User: The target is an Arc-like DNA binding domain-containing protein from Lactobacillaceae, and the binder is an antibody Fv. How does the starting design sit?

Target: MSTKMTTIRFPEDVYEKLKKQAAAKHISINQMVVESVQQFLEESATTNSTMESRLILNQVVKPDKIFADSGLVLVNGIYYRYLTSDNQVIQADTPYLVVEAVGNILTIKPIQK

Starting design: VH: QVQLQESGPGLVKPSETLSLTCTVSGFSHLRYNYHWVRQAPGKGLEWLGVIIYSGRSQYNTPFTSRLTISVDTSKNQFSLKLSSVTAADTAVYYCARDLRMAFDHWGQGTLVTVSS VL: EIVLTQSPDFQSVTPKEKVTITCRASQSVKKFLHWYQQKPDQSPKLLIKHASTLQSGIPSRFSGSGSGTDFTLTINSLEAEDAATYYCQQGFRFPYTFGQGTKLEIK

The predicted pose of the binder on its target:
């Protein structure tokens, strides 16, 4: 198992946040950085990266992209599972707003007139 | 390197509440959804429900009156409580991480036996 | 609820042979069908996601195919370490459901 060494320059505020989180998890700063980069690289290999989730938030989902029989919505060509914010069934012919996106699950809220 | 670990009592009396905790170690657990799945001895796998970080949950229909899944973000923990247990609730209980509607990471499981 | 039916329930196979396991859904799950391996006293391990996508770290002798209602897991050249129980799971609709399992033993 080989390792490569490199030097990384952090902004001070980022470094202090890394230090606090590493201490809270009882791991070294080096381990914290390595694991964070590994997770980022793994997530970047999927269509549901954290950055894409931010772009989905506040989108309007048209009624023809909501599939109530499966509990799926189609957003930007990708299927997501939805939960309704009011815990009710999908209203017919009603657009919904994405109000939360966590992984492959979106919380959606009906847009009422 | 996310790790999931279930913990809780291995023996629960009938009619009491089964209570388990899943501890998530590593980082970025807030970016994923976590599920509970159980397996009765010698049997197949049964999905119980899901919790997302905001505290929203969805339960398998037979459990809606007995099951509560919750999250404690300060401790990186998800909890399961199943009330009014019977011998039919004896199983290995797993917590699992959701990746695109599949479970890509599982805890080691904890056996809970319901017996007087 | 979507019922997943696997075939066979049990198979005893010789190393290096090709093994085929099927999973049939009671209604279409499109491509939201996943395969797991579970060895005795271990947690399930994801093998194939979305019918045909090999999970990272899984040997290439494993492959999956199908869509809709009929799905297949294939082990192209079985190795001794592949003795396990295999499950399919649908992620199309809550409640998520699993097949009853297929136990493979090595002769």
């Amino acid at each position: 198992m080989s390792t490569k060494m490199t030097t990384i320059r952090f902004p001070e505020d980022v470094y202090e946040k890394l230090k606090k989180q590493a201490a809270a998890k009882h791991i070294s700063i080096n381990q914290m950085v390595v694991e964070s980069v590994q997770q980022f690289l793994e997530e970047s290999a999927t269509t549901n990266s954290t950055m894409e989730s931010r772009l989905i938030l506040n989108q309007v989902v048209k009624p023809d992209k909501i599939f109530a029989d499966s509990g799926l919505v189609l957003v930007n060509g990708i299927y997501y599972r939805y939960l309704t914010s009011d815990n009710q069934v999908i209203q017919a012919d009603t657009p919904y707003l994405v109000v939360e996106a966590v992984g492959n699950i979106l919380t959606i809220k009906p847009i009422q007139k | 390197q996310v790790q999931l670990q279930e913990s809780g009592p291995g023996l629960v009396k009938p009619s009491e509440t089964l209570s388990l905790t899943c501890t998530v170690s590593g980082f970025s657990h807030l970016r994923y959804n976590y599920h509970w799945v159980r397996q009765a001895p010698g049997k197949g796998l049964e999905w119980l429900g899901v919790i997302i970080y905001s505290g929203r949950s969805q339960y398998n229909t037979p459990f809606t009156s007995r099951l509560t899944i919750s999250v404690d973000t300060s401790k990186n923990q998800f909890s399961l409580k199943l009330s009014s247990v019977t011998a039919a609730d004896t199983a290995v209980y797993y917590c699992a991480r959701d990746l695109r509607m599949a479970f890509d990471h599982w805890g080691q499981g904890t056996l809970v036996t319901v017996s007087s | 609820e979507i019922v997943l039916t696997q075939s066979p329930d049990f198979q005893s196979v010789t190393p290096k042979e090709k093994v085929t396991i099927t999973c049939r859904a009671s209604q279409s799950v499109k491509k939201f069908l996943h395969w797991y391996q579970q060895k005795p006293d271990q947690s399930p391990k994801l093998l194939i996601k979305h019918a045909s996508t090999l999970q990272s770290g899984i040997p290439s002798r494993f492959s999956g195919s199908g869509s809709g209602t009929d799905f297949t897991l294939t082990i192209n050249s079985l190795e001794a370490e592949d003795a396990a129980t295999y499950y399919c799971q649908q992620g199309f609709r809550f409640p998520y459901t699993f097949g009853q399992g297929t136990k493979l033993e090595i002769k």

Advisor: Every structure here is computed rather than measured, as is every verdict on whether binding rises, falls or holds. Numbering runs sequentially along each chain.

The light chain's CDR3 gathers around target Arg81, while light Phe32, light Phe92 and heavy Met101 cover target Leu72. Heavy Asn33 and Ile52 meet the hydrophobic patch at target Val102 and Ile105, and heavy Phe27 rests against target Gln39 in a helix. This design is our first reference.

User: What does heavy Tyr32Ala do?

Advisor: It is predicted to be neutral, so the reference stays. The tyrosine only grazes target Glu43 and Val102, and alanine similarly brushes target Val102 and Gly103. Nearby, heavy Asn33 trades its packing against target Val102 for a hydrogen bond to the target Asn104 backbone. The ring seems to contribute little.

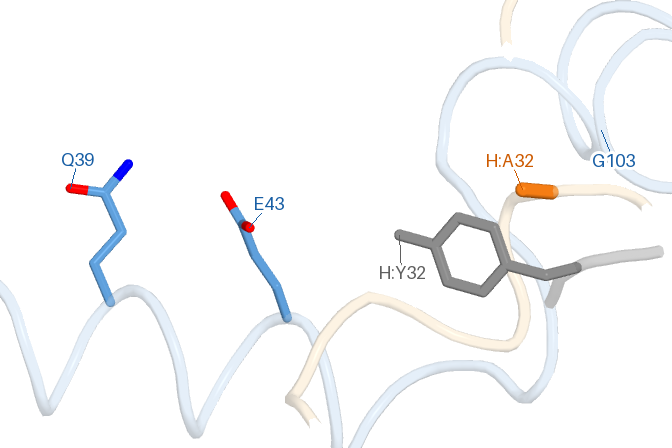
Heavy Tyr32Ala, with the old side chain gray, the new one orange, and target Gln39, Glu43 and Gly103 blue. Throughout, dashed lines are the polar contacts of just the one model drawn; the text follows the consensus of the predictions, so the two can differ.

User: And heavy Phe27Tyr with light Gly91Arg?

Advisor: This variant ranks far worse. In the reference, heavy Phe27 touches target Gln39 and the light Gly91 backbone hydrogen-bonds to target Arg81. The variant cannot be placed reliably, so its contacts are unknown. A new arginine might crowd and repel target Arg81, but neither mutation is isolated.

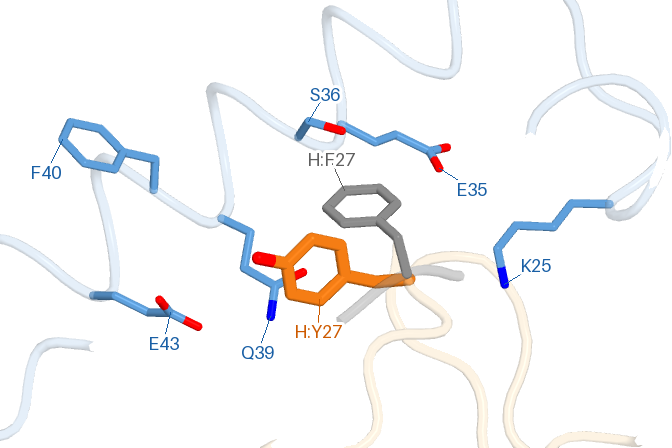
Heavy Phe27Tyr laid onto the reference pose, near target Glu35, Ser36 and Gln39.

User: What if heavy Phe27Tyr comes with light Tyr96Trp?

Advisor: The calculation strongly disfavors that pair too, and finds no dependable binding mode. Tryptophan lacks the hydroxyl with which light Tyr96 presumably bonds to target Arg81. However, both pairs share heavy Phe27Tyr, which could also be responsible.

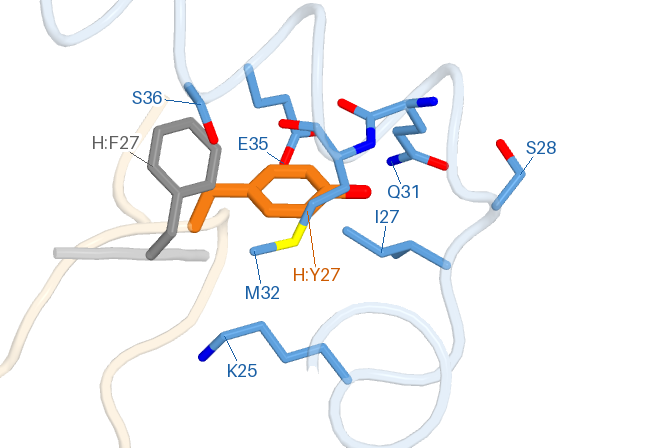
Heavy Phe27Tyr superimposed on the reference pose, with target Met32, Glu35 and Ser36.

User: How does heavy Tyr53Ser fare?

Advisor: It scores far above the reference and takes its place. The CDR2 tyrosine has no steady target contact, while serine lightly touches target Val102. Heavy Asn33 gains a bond to the target Asn104 backbone and stops packing against target Val102, but that also happens with the neutral heavy Tyr32Ala. The contacts therefore leave the gain unexplained; perhaps a smaller residue lets the loop settle.

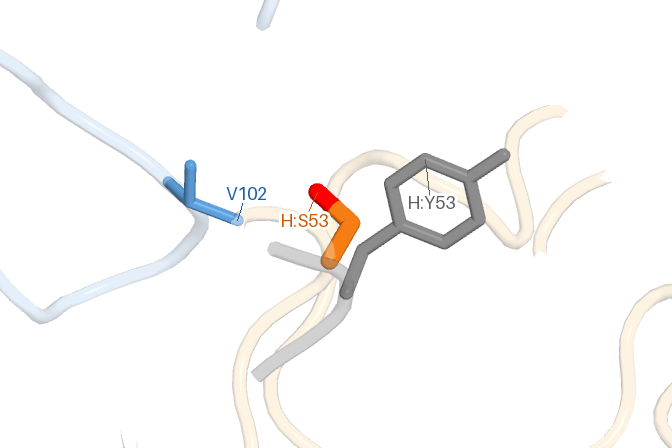
Heavy Tyr53Ser beside target Val102.

User: What about heavy Asn33Asp?

Advisor: It is predicted to be very harmful. The asparagine hydrogen-bonds to the backbone of target Val102 and Asn104 and lies against target Ile105; with aspartate, the placement is uncertain. Replacing a hydrogen-bond donor with a negative charge probably suits this partly hydrophobic site poorly.

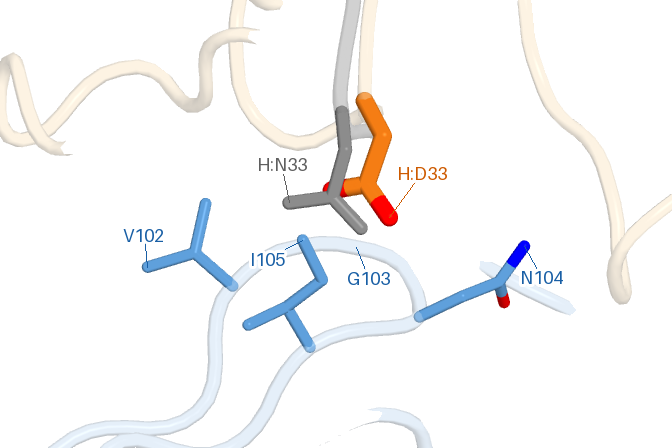
Heavy Asn33Asp with target Val102, Gly103, Asn104 and Ile105.

User: And heavy Arg31His together with heavy Met101Phe?

Advisor: The pair ranks better and becomes the reference. Histidine keeps the arginine's bonds to target Thr50 and Gly103, adding packing against Thr50 and a bond from its backbone to target Ser49. Phenylalanine meets target Leu72, Tyr79 and Tyr80 just as methionine does, though a rigid ring may fit that aromatic patch better.

Elsewhere, heavy Tyr32 bonds to target Thr46 and heavy Val50 reaches target Ile105, while heavy Arg56 loses its bond to the target Thr84 backbone. Neither mutation can be credited alone.

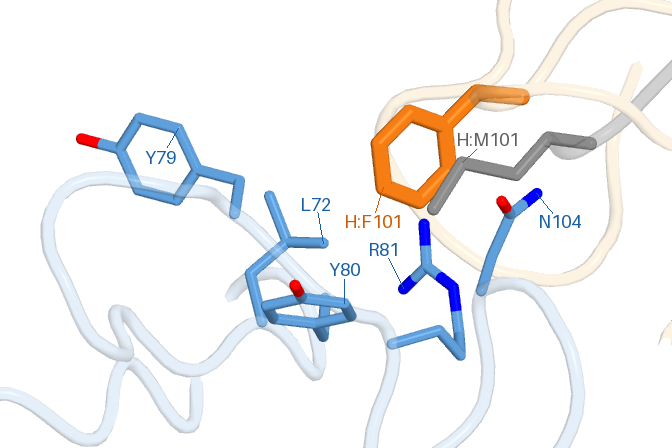
Heavy Met101Phe among target Leu72, Tyr79, Tyr80 and Arg81.

User: What follows from heavy His31Arg with heavy Asn33Pro?

Advisor: The calculation favors this variant, so both mutations carry forward. The restored arginine holds target Thr50 and Gly103 but drops the bond to target Ser49. Proline gives up the asparagine's hydrogen bonds and nestles against target Val102 and Ile105. Heavy Arg100 gains contact with target Asn104, and heavy Val50 leaves target Ile105.

Those asparagine bonds thus appear dispensable. Unlike aspartate, proline offers the patch a nonpolar surface and may stiffen CDR1, although its effect is not isolated.

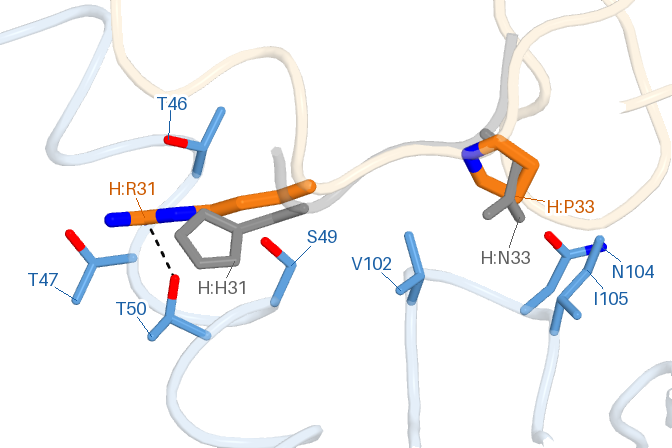
Heavy His31Arg and Asn33Pro with target Ser49, Thr50, Val102 and Ile105.

User: How about heavy Arg31Asn with light Phe92Ile?

Advisor: That scores below the reference. The hydrogen bonds to target Thr50, Gly103 and Arg81 survive. Packing is what disappears: heavy position 31 loses it at target Thr50, and light position 92 at target Ser70 and Leu72. The smaller side chains probably cover too little surface at one or both sites.

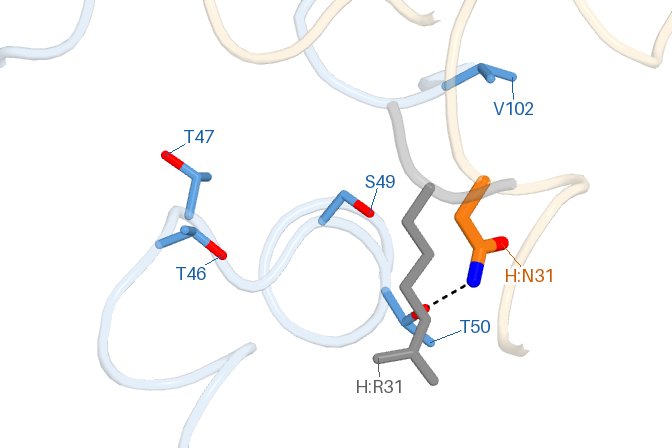
Heavy Arg31Asn near target Thr47, Ser49 and Thr50.

User: And light Phe32Arg with light Tyr96Val?

Advisor: Together they are predicted to be strongly deleterious. In the reference, light Phe32 covers target Leu72 and Tyr79, while light Tyr96 both touches and hydrogen-bonds to target Arg81. No trustworthy arrangement emerges for the variant. Arginine would bring charge to a hydrophobic patch, and valine's side chain cannot make the bond, so either could matter.

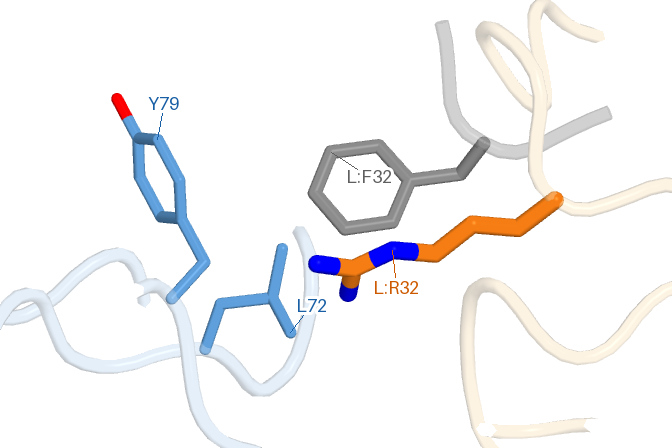
Light Phe32Arg beside target Leu72 and Tyr79.

User: What does light Phe94Leu do?

Advisor: It is predicted to be harmless but no improvement, so phenylalanine stays. Both residues lean on target Arg81, suggesting that this contact needs no aromatic ring. Heavy Phe27 also gains contact with target Met32 and Ser36, and heavy Tyr32 bonds to target Glu43, without evident benefit.

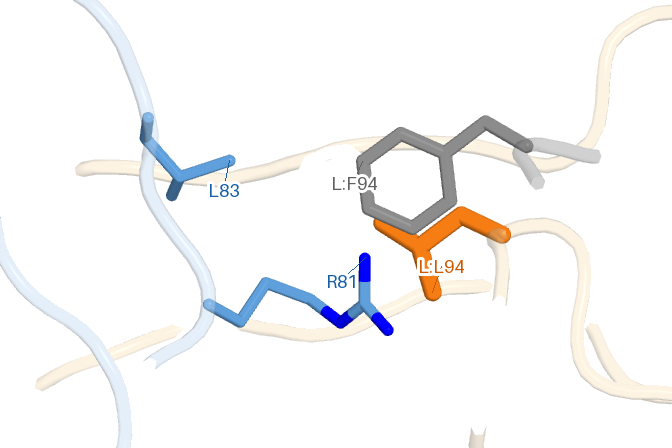
Light Phe94Leu with target Arg81 and Leu83.

User: And heavy Ser54His plus light Phe94Trp?

Advisor: This variant scores far below the reference. Histidine replaces the serine's hydrogen bond to target Glu100 with packing against target Glu100 and Val102. Tryptophan spreads from target Arg81 onto target Leu83 and Ile105.

Meanwhile, heavy Asp98 loses its bond to target Asn104, light Tyr96 its bond to target Arg81, and heavy Arg31 its packing against target Thr50. The added bulk seems to buy contact at the expense of polar interactions.

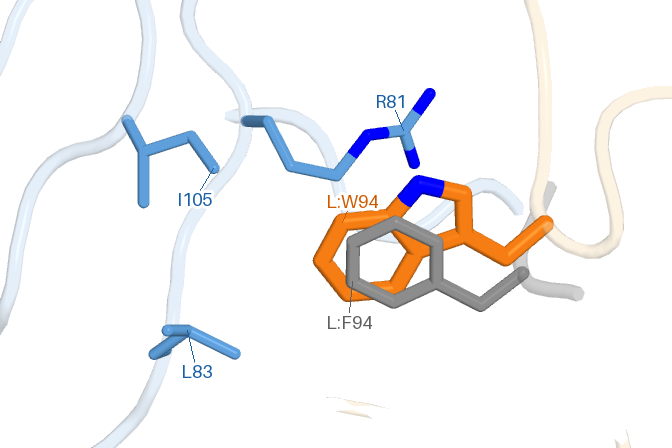
Light Phe94Trp near target Arg81, Leu83 and Ile105.

User: What about heavy Asp98Gln?

Advisor: It ranks far worse. The CDR3 aspartate hydrogen-bonds to target Asn104, whereas the glutamine variant has no well-defined position on the target. Glutamine is longer and uncharged, so it may disturb that bond or the loop's shape.

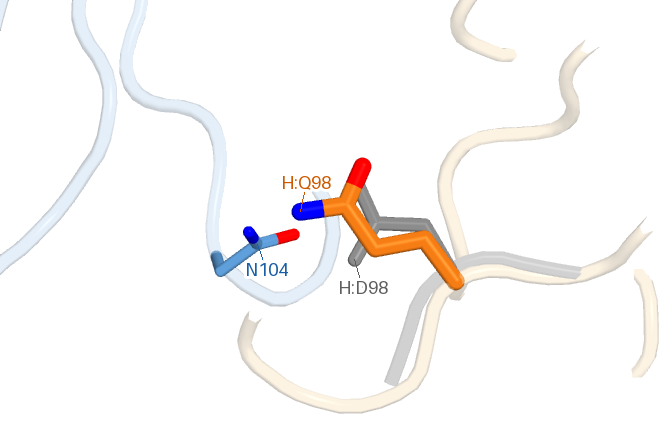
Heavy Asp98Gln overlaid on the reference pose, beside target Asn104.

User: How does light Gly91Thr compare?

Advisor: It is predicted to be beneficial and joins the reference. Both residues bond to target Arg81 through their backbone, so the contacts offer no explanation. Threonine may restrain the loop without the length and charge of the arginine tried earlier.

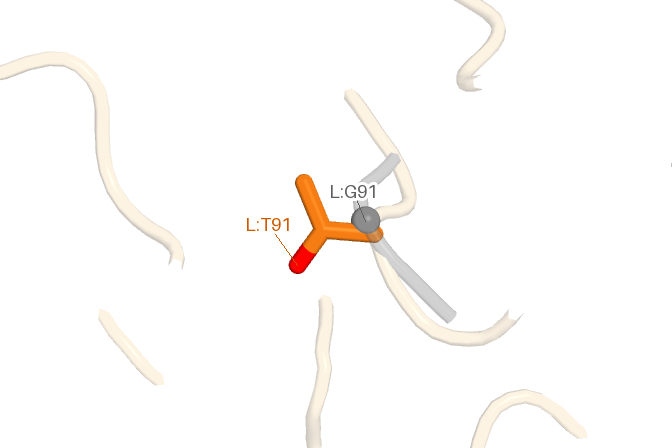
Light Gly91Thr, with no target residue close enough to be drawn.

User: And heavy Tyr32Val?

Advisor: The ranking is about level, leaving the reference unchanged. Tyrosine skims target Glu43, Ser49 and Val102, and valine skims target Val102 and Gly103, while heavy Pro33 loses its packing against Val102. As with alanine, the position appears tolerant.

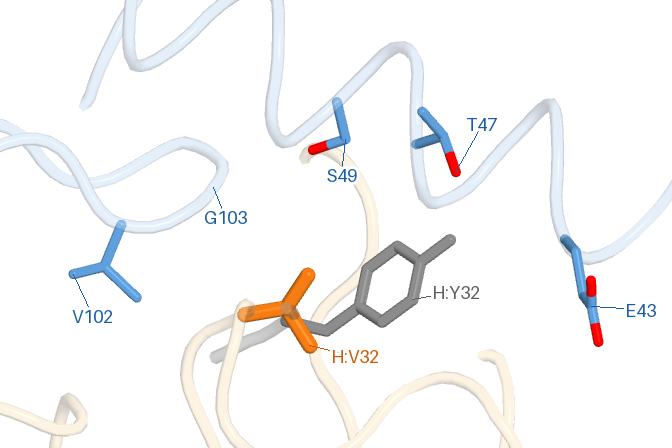
Heavy Tyr32Val with target Glu43, Ser49, Val102 and Gly103.

User: What happens with heavy Arg56Ser?

Advisor: It is disfavored by the calculation. Arginine stretches across target Leu83, Ser85 and Thr107, hydrogen-bonding to the last. Serine makes only glancing contact with target Leu83, Glu100 and Thr107, and is probably too short to cover this surface.

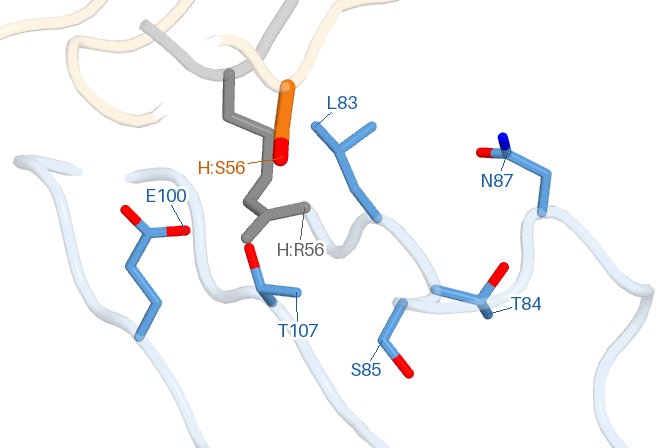
Heavy Arg56Ser near target Leu83, Ser85, Glu100 and Thr107.

User: And heavy Arg56Glu with light Phe32His?

Advisor: The pair ranks far worse, and its docking is too uncertain to read. Glutamate replaces the arginine that bonds to target Thr107 and may be repelled by nearby target Glu100. Histidine offers target Leu72 and Tyr79 a more polar ring than phenylalanine. Their effects cannot be separated.

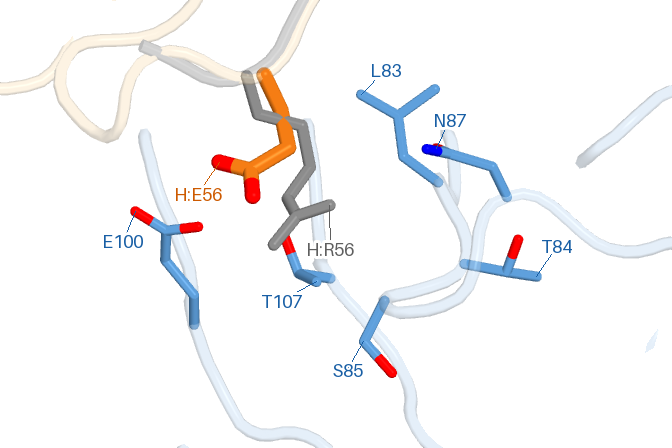
Heavy Arg56Glu laid onto the reference pose, with target Leu83, Glu100 and Thr107.

User: What about light Phe92Trp with light Phe94Trp?

Advisor: This is predicted to be harmful. The tryptophans preserve the phenylalanines' contacts with target Ser70, Leu72 and Arg81. However, light Phe32 loses target Leu72, and heavy Arg56 loses its bond to target Thr107. The larger rings may shift the surrounding interface.

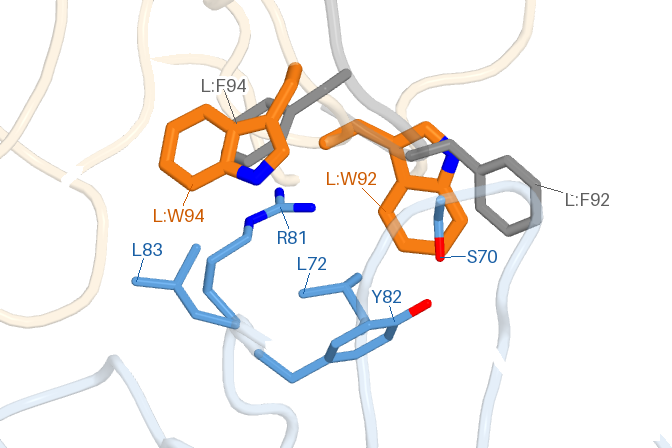
Light Phe92Trp and Phe94Trp with target Ser70, Leu72, Arg81 and Leu83.

User: Which design ranks best overall?

Advisor: The one carrying heavy Asn33Pro, Tyr53Ser and Met101Phe with light Gly91Thr. Its predicted binding ranks far above the start's, and its interface is modelled with confidence.

Final design: VH: QVQLQESGPGLVKPSETLSLTCTVSGFSHLRYPYHWVRQAPGKGLEWLGVIISSGRSQYNTPFTSRLTISVDTSKNQFSLKLSSVTAADTAVYYCARDLRFAFDHWGQGTLVTVSS VL: EIVLTQSPDFQSVTPKEKVTITCRASQSVKKFLHWYQQKPDQSPKLLIKHASTLQSGIPSRFSGSGSGTDFTLTINSLEAEDAATYYCQQTFRFPYTFGQGTKLEIK

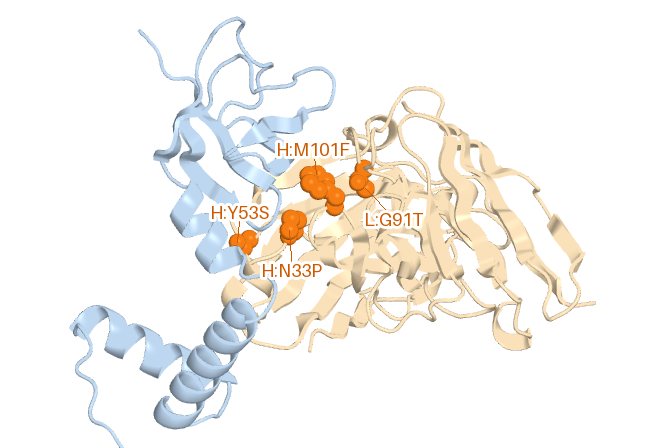
The whole final complex, with the target pale blue, the binder pale orange, and side chains that differ from the start as orange spheres.

User: What does this target want from a binder?

Advisor: The predictions favor nonpolar cover on its strands: phenylalanines at light 32, light 92 and heavy 101 around target Leu72, and heavy Pro33 and Ile52 against target Val102 and Ile105. They also favor keeping the hydrogen bonds from heavy Asp98 to target Asn104, heavy Ser54 to target Glu100, and light Tyr96 and the light CDR3 backbone to target Arg81. Long arginines suit heavy 31 and 56, a small serine suits heavy 53, and threonine suits light 91. Heavy 32 tolerates smaller residues, and light 94 accepts leucine.

The calculations argue against aspartate at heavy 33, glutamine at heavy 98 and serine at heavy 56. On the evidence of paired mutations only, they also discourage tyrosine at heavy 27, polar replacements for light Phe32, and arginine or tryptophan at the light CDR3 positions that meet target Arg81.